# Mutations in an antibody Fv modelled against Brassica SP11-910

The target was the SP11-910 protein from Brassica.

Target sequence: MKSPIYTLLWVILIIVSHFQVEANTMKRCNQTFKGDCQNNGNQLCKDSYWNVLKKRAYNCTCERFDGKQRVCKCNLREC

Starting Fv, each chain numbered sequentially: VH: QVQLQESGPGLVEPSGTLSLTCAVSGGSISKKYIWTWVRQTPGTGLEWIGEITSSGSTDYNPSLKSRVTISVDKSKNQFSLKLSSVIAADTAAYYCARDSGPNGDFDYWGQGTLVTVSS VL: DIQMTQSPSSLSASVGDRVSITCRASQNIDSDVNWYQQKPGKAPKLLINAASTLQSGVPSRVSGSGSGTDFTLTISSLQSEDFATYYCQQADDLPLTFGQGTKVEIK

Folding the sequences together gives this model.
């Protein structure tokens, strides 16, 4: 009753799992910076991460918090 | 004025290791920039290999990740590329470049070095 | 991976012509596109970052536009030094990827 198909399916699942784990993973990070989002929030967030934290951020969205601060939600390797 | 210069063997045997160094002059590799390797072939065009920060954090192209190591030597103001288990498809012009930061643009490039994989 | 598709692959033009090269991203990348010029035997040279910001020393006849998925590099009056291959490059996500290039040739 031990099917080589069952063993092959387990090997495929392990390979698929390792493949997914080995993919480059970014974390979605939230960070608050001074200033609002204006009309170029992605660029402002990337600039803020670089100038303030010396980190390269990717695929940012910008949300105004209180008109004086912005919340940048970006992809980074580590927050 | 920052300048980058690649060096290393121009010929590598199949299954061997490609090893290149990029010397940085006119600026410090310890500055908060991203130091990058890019290669070019007529068939595949320009391909980002990977990058390293001055603190040693790396990111690699997933297509090469199992074979690539990028490292930085602050005392020599250099960063390097090692590509293991090379095959004919790894024959290319190899460039080092500086990523200026927030926009992911390569504002300084070395002149490039041709590396040929042949027996 | 984000695919960058340039068009055309090549074009022939005369000095004084207006030339436009397009680059399409496989997903929305906001304005995270950079443009390079490359001449034979030389490294690429950065012309434009962030879709439209002209680099120091690049003549004003060169411009970039677009956002989202469609981007354009324009040379308003082609000069002899503009015959080269042009590449777009996305910087929205890793791995960073380049278009296949557009060769601008003398007619």

All structures and binding outcomes described here were predicted by computation, and none came from an experiment.

## Light A91Y

With light A91Y, predicted affinity was about level with that of the template, meaning the best design so far, here the starting Fv. In CDR-L3, light A91 had only grazed target K46 and Y58. The tyrosine formed a hydrogen bond to target Q43 and a backbone hydrogen bond to K46, while light D92 gained a salt bridge to K46. These additions brought no evident benefit, and the mutation was not kept.

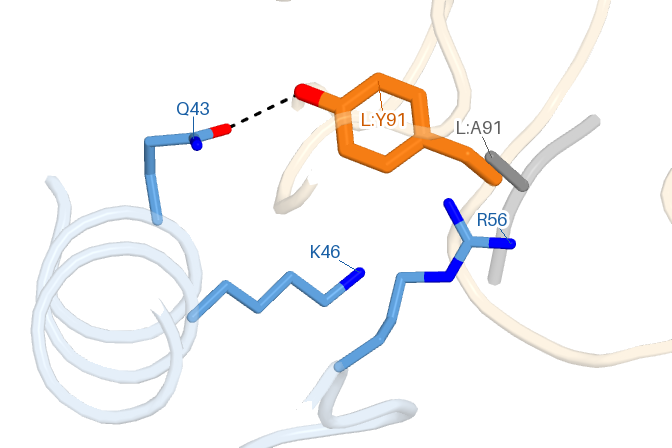
Light A91Y near target Q43, K46 and R56, with the old side chain gray, the new one orange and target residues blue. These views use one predicted model apiece and draw its polar contacts as dashes; only those that persist from model to model count as bonds in the text.

## Heavy P102I

When introduced into the template, heavy P102I impaired predicted binding. This CDR-H3 proline had rested against K46 and W50 of the target helix, with a backbone hydrogen bond to K46. The variant could not be placed reliably, so its contacts were unknown. Isoleucine is also nonpolar, but lacks the ring that may have held the loop in shape. It was discarded.

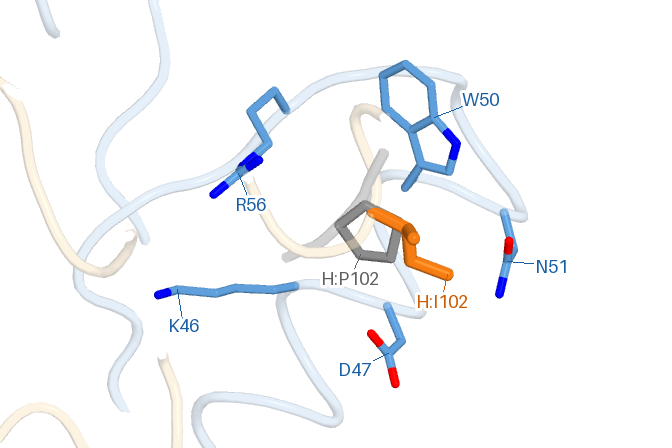
Heavy P102I beside target K46, D47, W50, N51 and R56.

## Heavy D99I

The binder carrying heavy D99I roughly matched the template in predicted binding. The CDR-H3 aspartate had formed a salt bridge with target R56, whereas isoleucine merely brushed R56 and W50. Heavy P102 also shifted its packing from target K46 to D47. The salt bridge thus appeared dispensable in this template, which stayed unchanged.

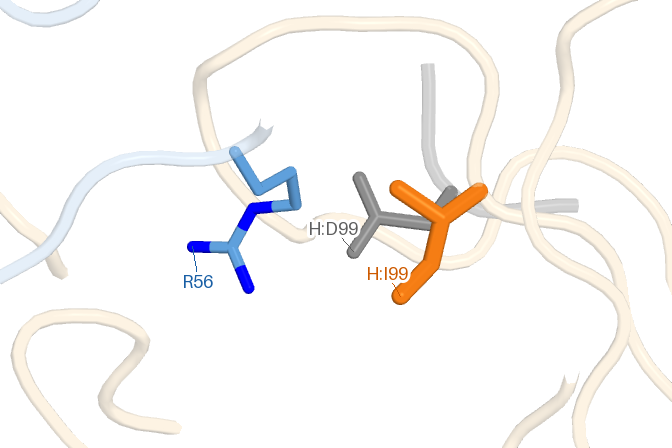
Heavy D99I with target R56.

## Heavy G104E

In silico, the affinity of the heavy G104E variant declined sharply relative to the template. The CDR-H3 glycine had made only glancing contact with target R56. Although glutamate could in principle pair with that arginine, no dependable binding mode emerged. The site may have lacked room for a side chain, and glycine was retained.

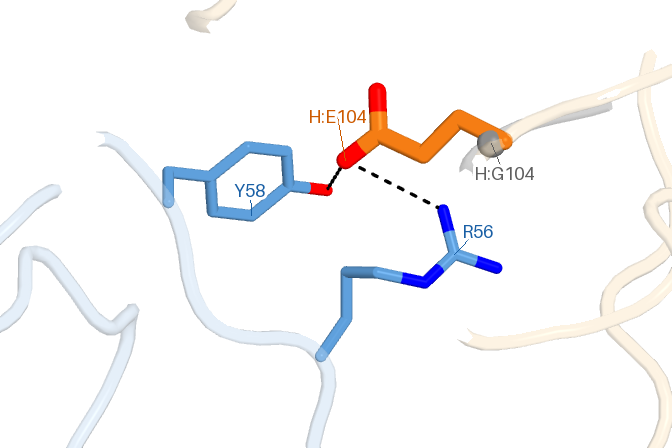
Heavy G104E near target R56 and Y58.

## Heavy P102L

Heavy P102L seemed unfavorable to binding in the predictions and was rejected. The model gave no trustworthy arrangement to compare with the proline's contacts at target K46 and W50. Leucine branches farther from the backbone than isoleucine, yet both fell short, suggesting that hydrophobicity could not replace the proline's compact, rigid shape.

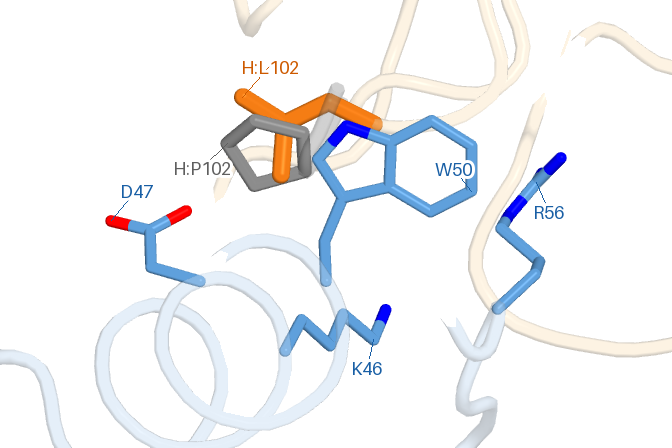
Heavy P102L alongside target K46, D47, W50 and R56.

## Heavy G101E

The affinity of the heavy G101E variant probably sank far below the template's, according to the model. Heavy G101, in CDR-H3, had hydrogen-bonded to target R56 through its backbone. With glutamate, the position of the Fv became uncertain. A side chain may have obstructed this close approach or altered the loop's conformation, and the mutation was dropped.

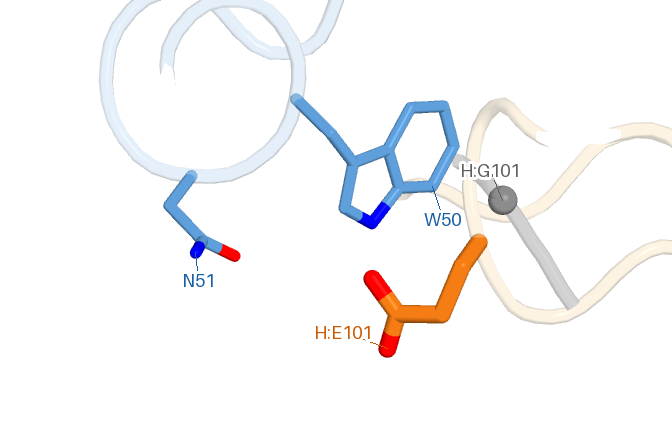
Heavy G101E laid onto the template's pose, with target W50 and N51.

## Heavy G104Q

Heavy G104Q lowered predicted affinity relative to the template and was not adopted. Glutamine resembles glutamate in size but is neutral, and it too left the complex poorly defined where glycine had lain near target R56. The loss was smaller than with glutamate, so charge may have contributed there, but bulk or reduced backbone freedom was the likelier shared cause.

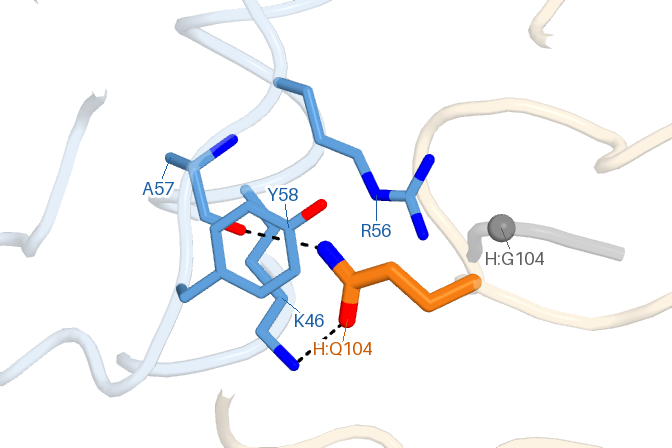
Heavy G104Q among target K46, R56, A57 and Y58.

## Heavy G101M

Introducing heavy G101M severely impaired predicted binding, so the template stood. No credible pose was found, leaving the fate of the backbone hydrogen bond to target R56 unknown. Methionine is flexible and uncharged, which suggested that negative charge alone had not caused the loss with glutamate.

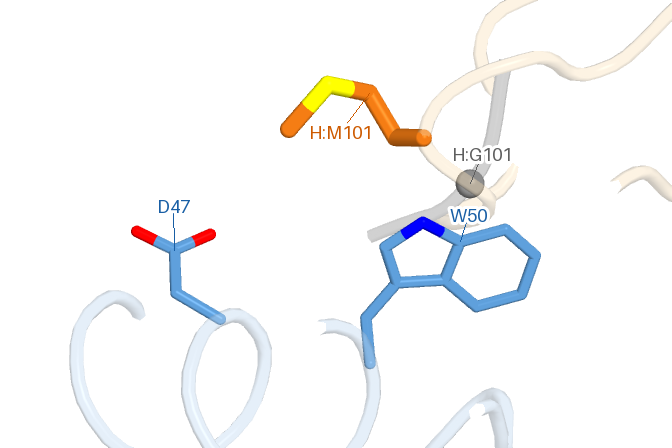
Heavy G101M superimposed on the template's pose, with target D47 and W50.

## Heavy I34S

The Fv carrying heavy I34S performed about as well as the template in predicted binding. In CDR-H1, the isoleucine had leaned against target W50 and R56, while the small, polar serine made no persistent contact with the target. That packing apparently contributed little, but removing it offered no advantage, and isoleucine remained.

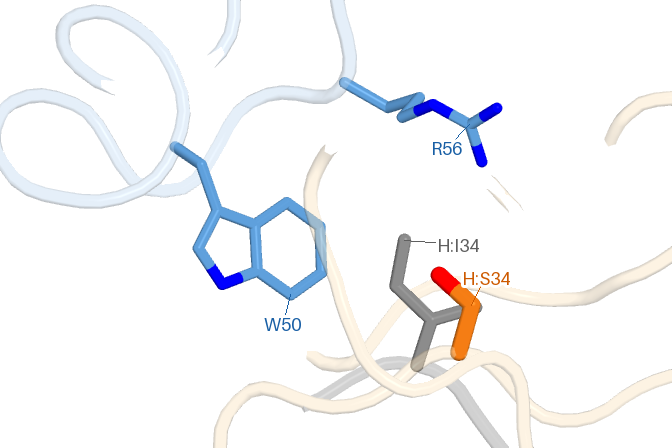
Heavy I34S with target W50 and R56.

## Heavy G101D

The computed affinity of the heavy G101D variant fell steeply relative to the template, and it was set aside. Even the shorter aspartate gave no reliable complex in place of the glycine that had bonded to target R56. Together with glutamate and methionine, this pointed to a need for glycine's small size or unusual backbone angles.

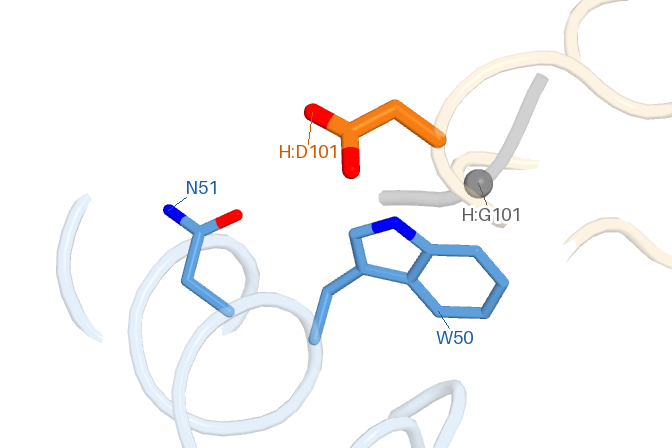
Heavy G101D overlaid on the template's pose, with target W50 and N51.

## Light A91M

In the predictions, light A91M appeared favorable to binding, and this variant became the template. Like alanine, methionine touched target K46 and Y58 only lightly, though it also reached R56. The clearer changes lay elsewhere: heavy E51 gained a salt bridge to target R77, heavy D105 gained one to R56, and heavy P102 settled against R56. The flexible side chain may have helped the heavy chain seat itself in a way that the rigid tyrosine had not.

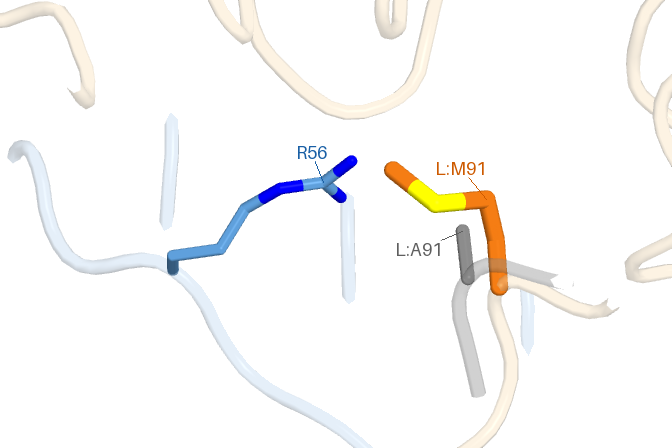
Light A91M next to target R56.

## Heavy P102V

The modelled affinity of the heavy P102V variant probably dropped well below that of the new template. Proline had by now nestled against target K46, W50 and R56, whereas valine yielded no convincing pose and was rejected. Since valine is close to proline in size, the ring's shape and backbone constraint seemed the best explanation for all the losses at this position.

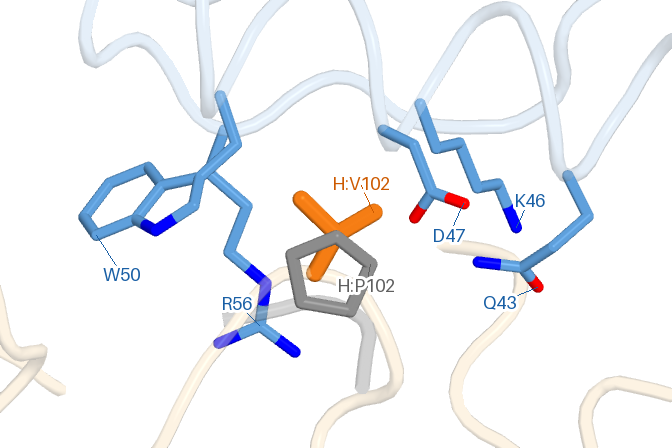
Heavy P102V amid target Q43, K46, D47, W50 and R56.

## Heavy Y60W

Heavy Y60W neither raised nor lowered predicted affinity appreciably. Tyrosine and tryptophan at this CDR-H2 position both just skimmed target N24. The larger ring evidently found no further surface to cover at the edge of the interface, and the template was unchanged.

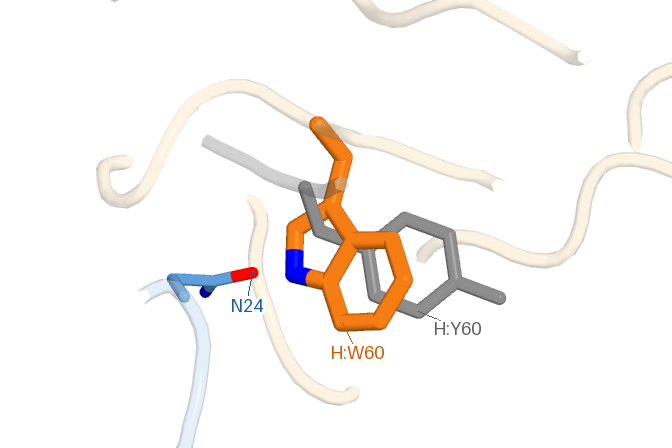
Heavy Y60W near target N24.

## Heavy D59E

When placed in the template, heavy D59E improved predicted binding and was carried forward. The CDR-H2 aspartate had lain against target R77 and formed a salt bridge with it. Glutamate gave up the bridge but stayed against R77, added packing with target M26 and hydrogen-bonded to target T25. Heavy D99 also came to rest against target R56. The extra methylene probably supplied useful reach, while heavy E51 still offered R77 a countercharge.

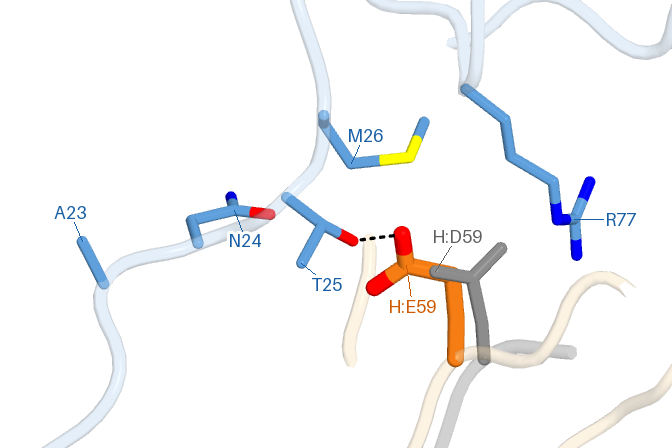
Heavy D59E with target A23, N24, T25, M26 and R77.

## Heavy E51V

The binder carrying heavy E51V underperformed the template in predicted binding and was discarded. The CDR-H2 glutamate had hydrogen-bonded to target Y58 and met R77 through both packing and a salt bridge. The short, nonpolar valine held no lasting target contact. Packing was also lost between heavy Y33 and target W50, heavy T53 and R77, and heavy E59 and target M26.

Heavy E59 took up a salt bridge to R77, heavy I34 contacted W50, and heavy P102 gained a backbone hydrogen bond to target Q43, but these apparently did not compensate.

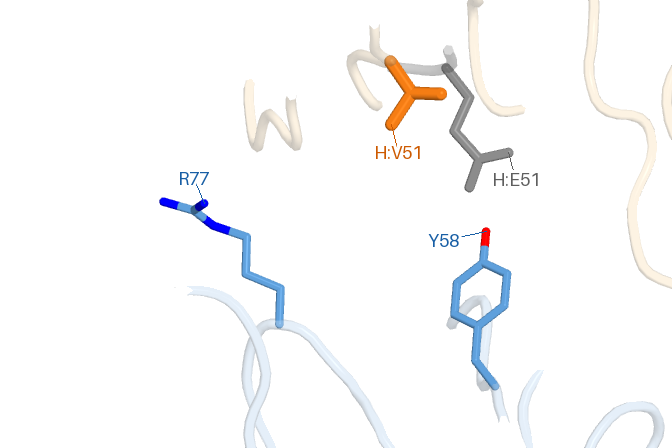
Heavy E51V beside target Y58 and R77.

## Light D92N

In silico, the affinity of the light D92N variant improved over the template, which it replaced. The CDR-L3 aspartate had made a hydrogen bond to target N42, plus a salt bridge and a backbone hydrogen bond to target K46. Asparagine lost these, kept the backbone-to-backbone hydrogen bond with target N59, and packed against that residue.

Elsewhere, heavy P102 gained a backbone hydrogen bond to target Q43, and heavy N103 bonded to target D47. The hydrogen bonds from heavy E51 to target Y58 and from light D30 to N42 disappeared, as did the packing of heavy D99 against target R56. This exchange did not clearly explain the gain, though a neutral amide may have eased charge crowding among light D30, D32 and D93.

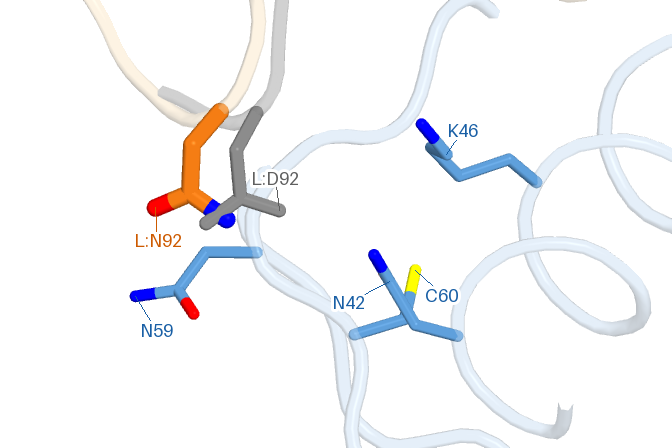
Light D92N with target N42, K46, N59 and C60.

## Heavy Y60H

Heavy Y60H seemed inconsequential for predicted binding and was not kept. In this template, neither tyrosine nor histidine maintained contact with the target. As with tryptophan, changing the ring at this peripheral site made little difference.

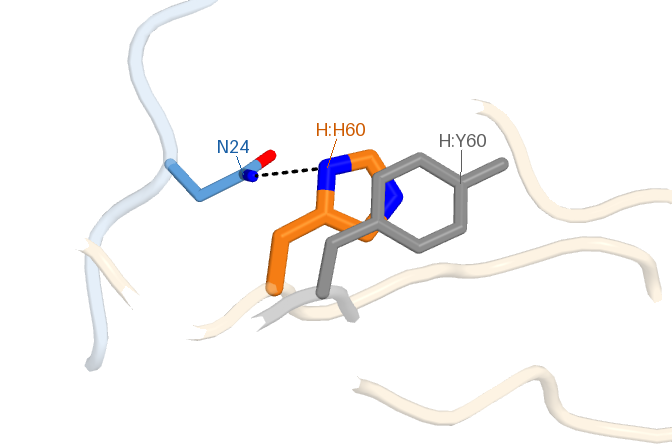
Heavy Y60H near target N24.

## The best design and what the predictions favored

The best design combined light A91M, heavy D59E and light D92N. Its predicted binding was far better than that of the starting Fv, and its interface was modelled with confidence.

Final sequence: VH: QVQLQESGPGLVEPSGTLSLTCAVSGGSISKKYIWTWVRQTPGTGLEWIGEITSSGSTEYNPSLKSRVTISVDKSKNQFSLKLSSVIAADTAAYYCARDSGPNGDFDYWGQGTLVTVSS VL: DIQMTQSPSSLSASVGDRVSITCRASQNIDSDVNWYQQKPGKAPKLLINAASTLQSGVPSRVSGSGSGTDFTLTISSLQSEDFATYYCQQMNDLPLTFGQGTKVEIK

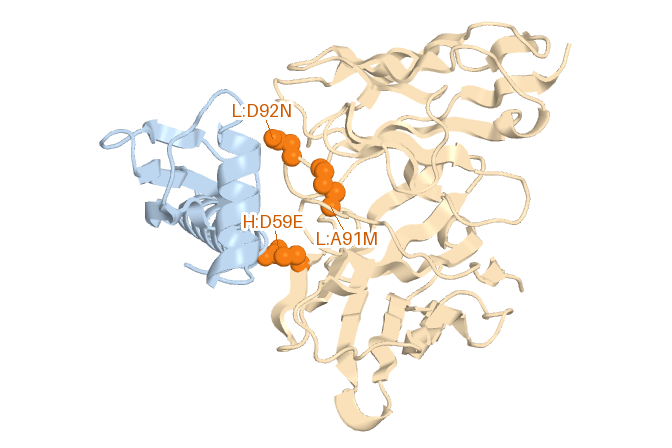
The final complex, with the target pale blue, the binder pale orange and side chains differing from the start as orange spheres.

The predictions favored a CDR-H3 with glycine at heavy 101 and 104 and proline at heavy 102, the proline lying against target K46, W50 and R56. Every replacement tried at these positions reduced predicted binding.

Around this loop, acidic residues met the target's basic side chains: heavy E51 paired with R77, heavy D99 and D105 with R56, and light D32 with K46. Of these, heavy E51 proved sensitive to mutation, heavy D99 was replaceable in the starting Fv, and the others were untested. Light L94 covered target M26 and Y58, and heavy N103 hydrogen-bonded to target D47, though neither was varied.

The model also preferred a flexible methionine at light 91, the longer glutamate at heavy 59 reaching target M26 and R77, and a neutral amide at light 92 against target N59. Heavy 34 and 60 tolerated the changes tried. Overall, the predictions argued against disturbing the glycines and proline of CDR-H3, removing the acid at heavy 51, or assuming that every salt bridge or hydrogen bond would strengthen binding.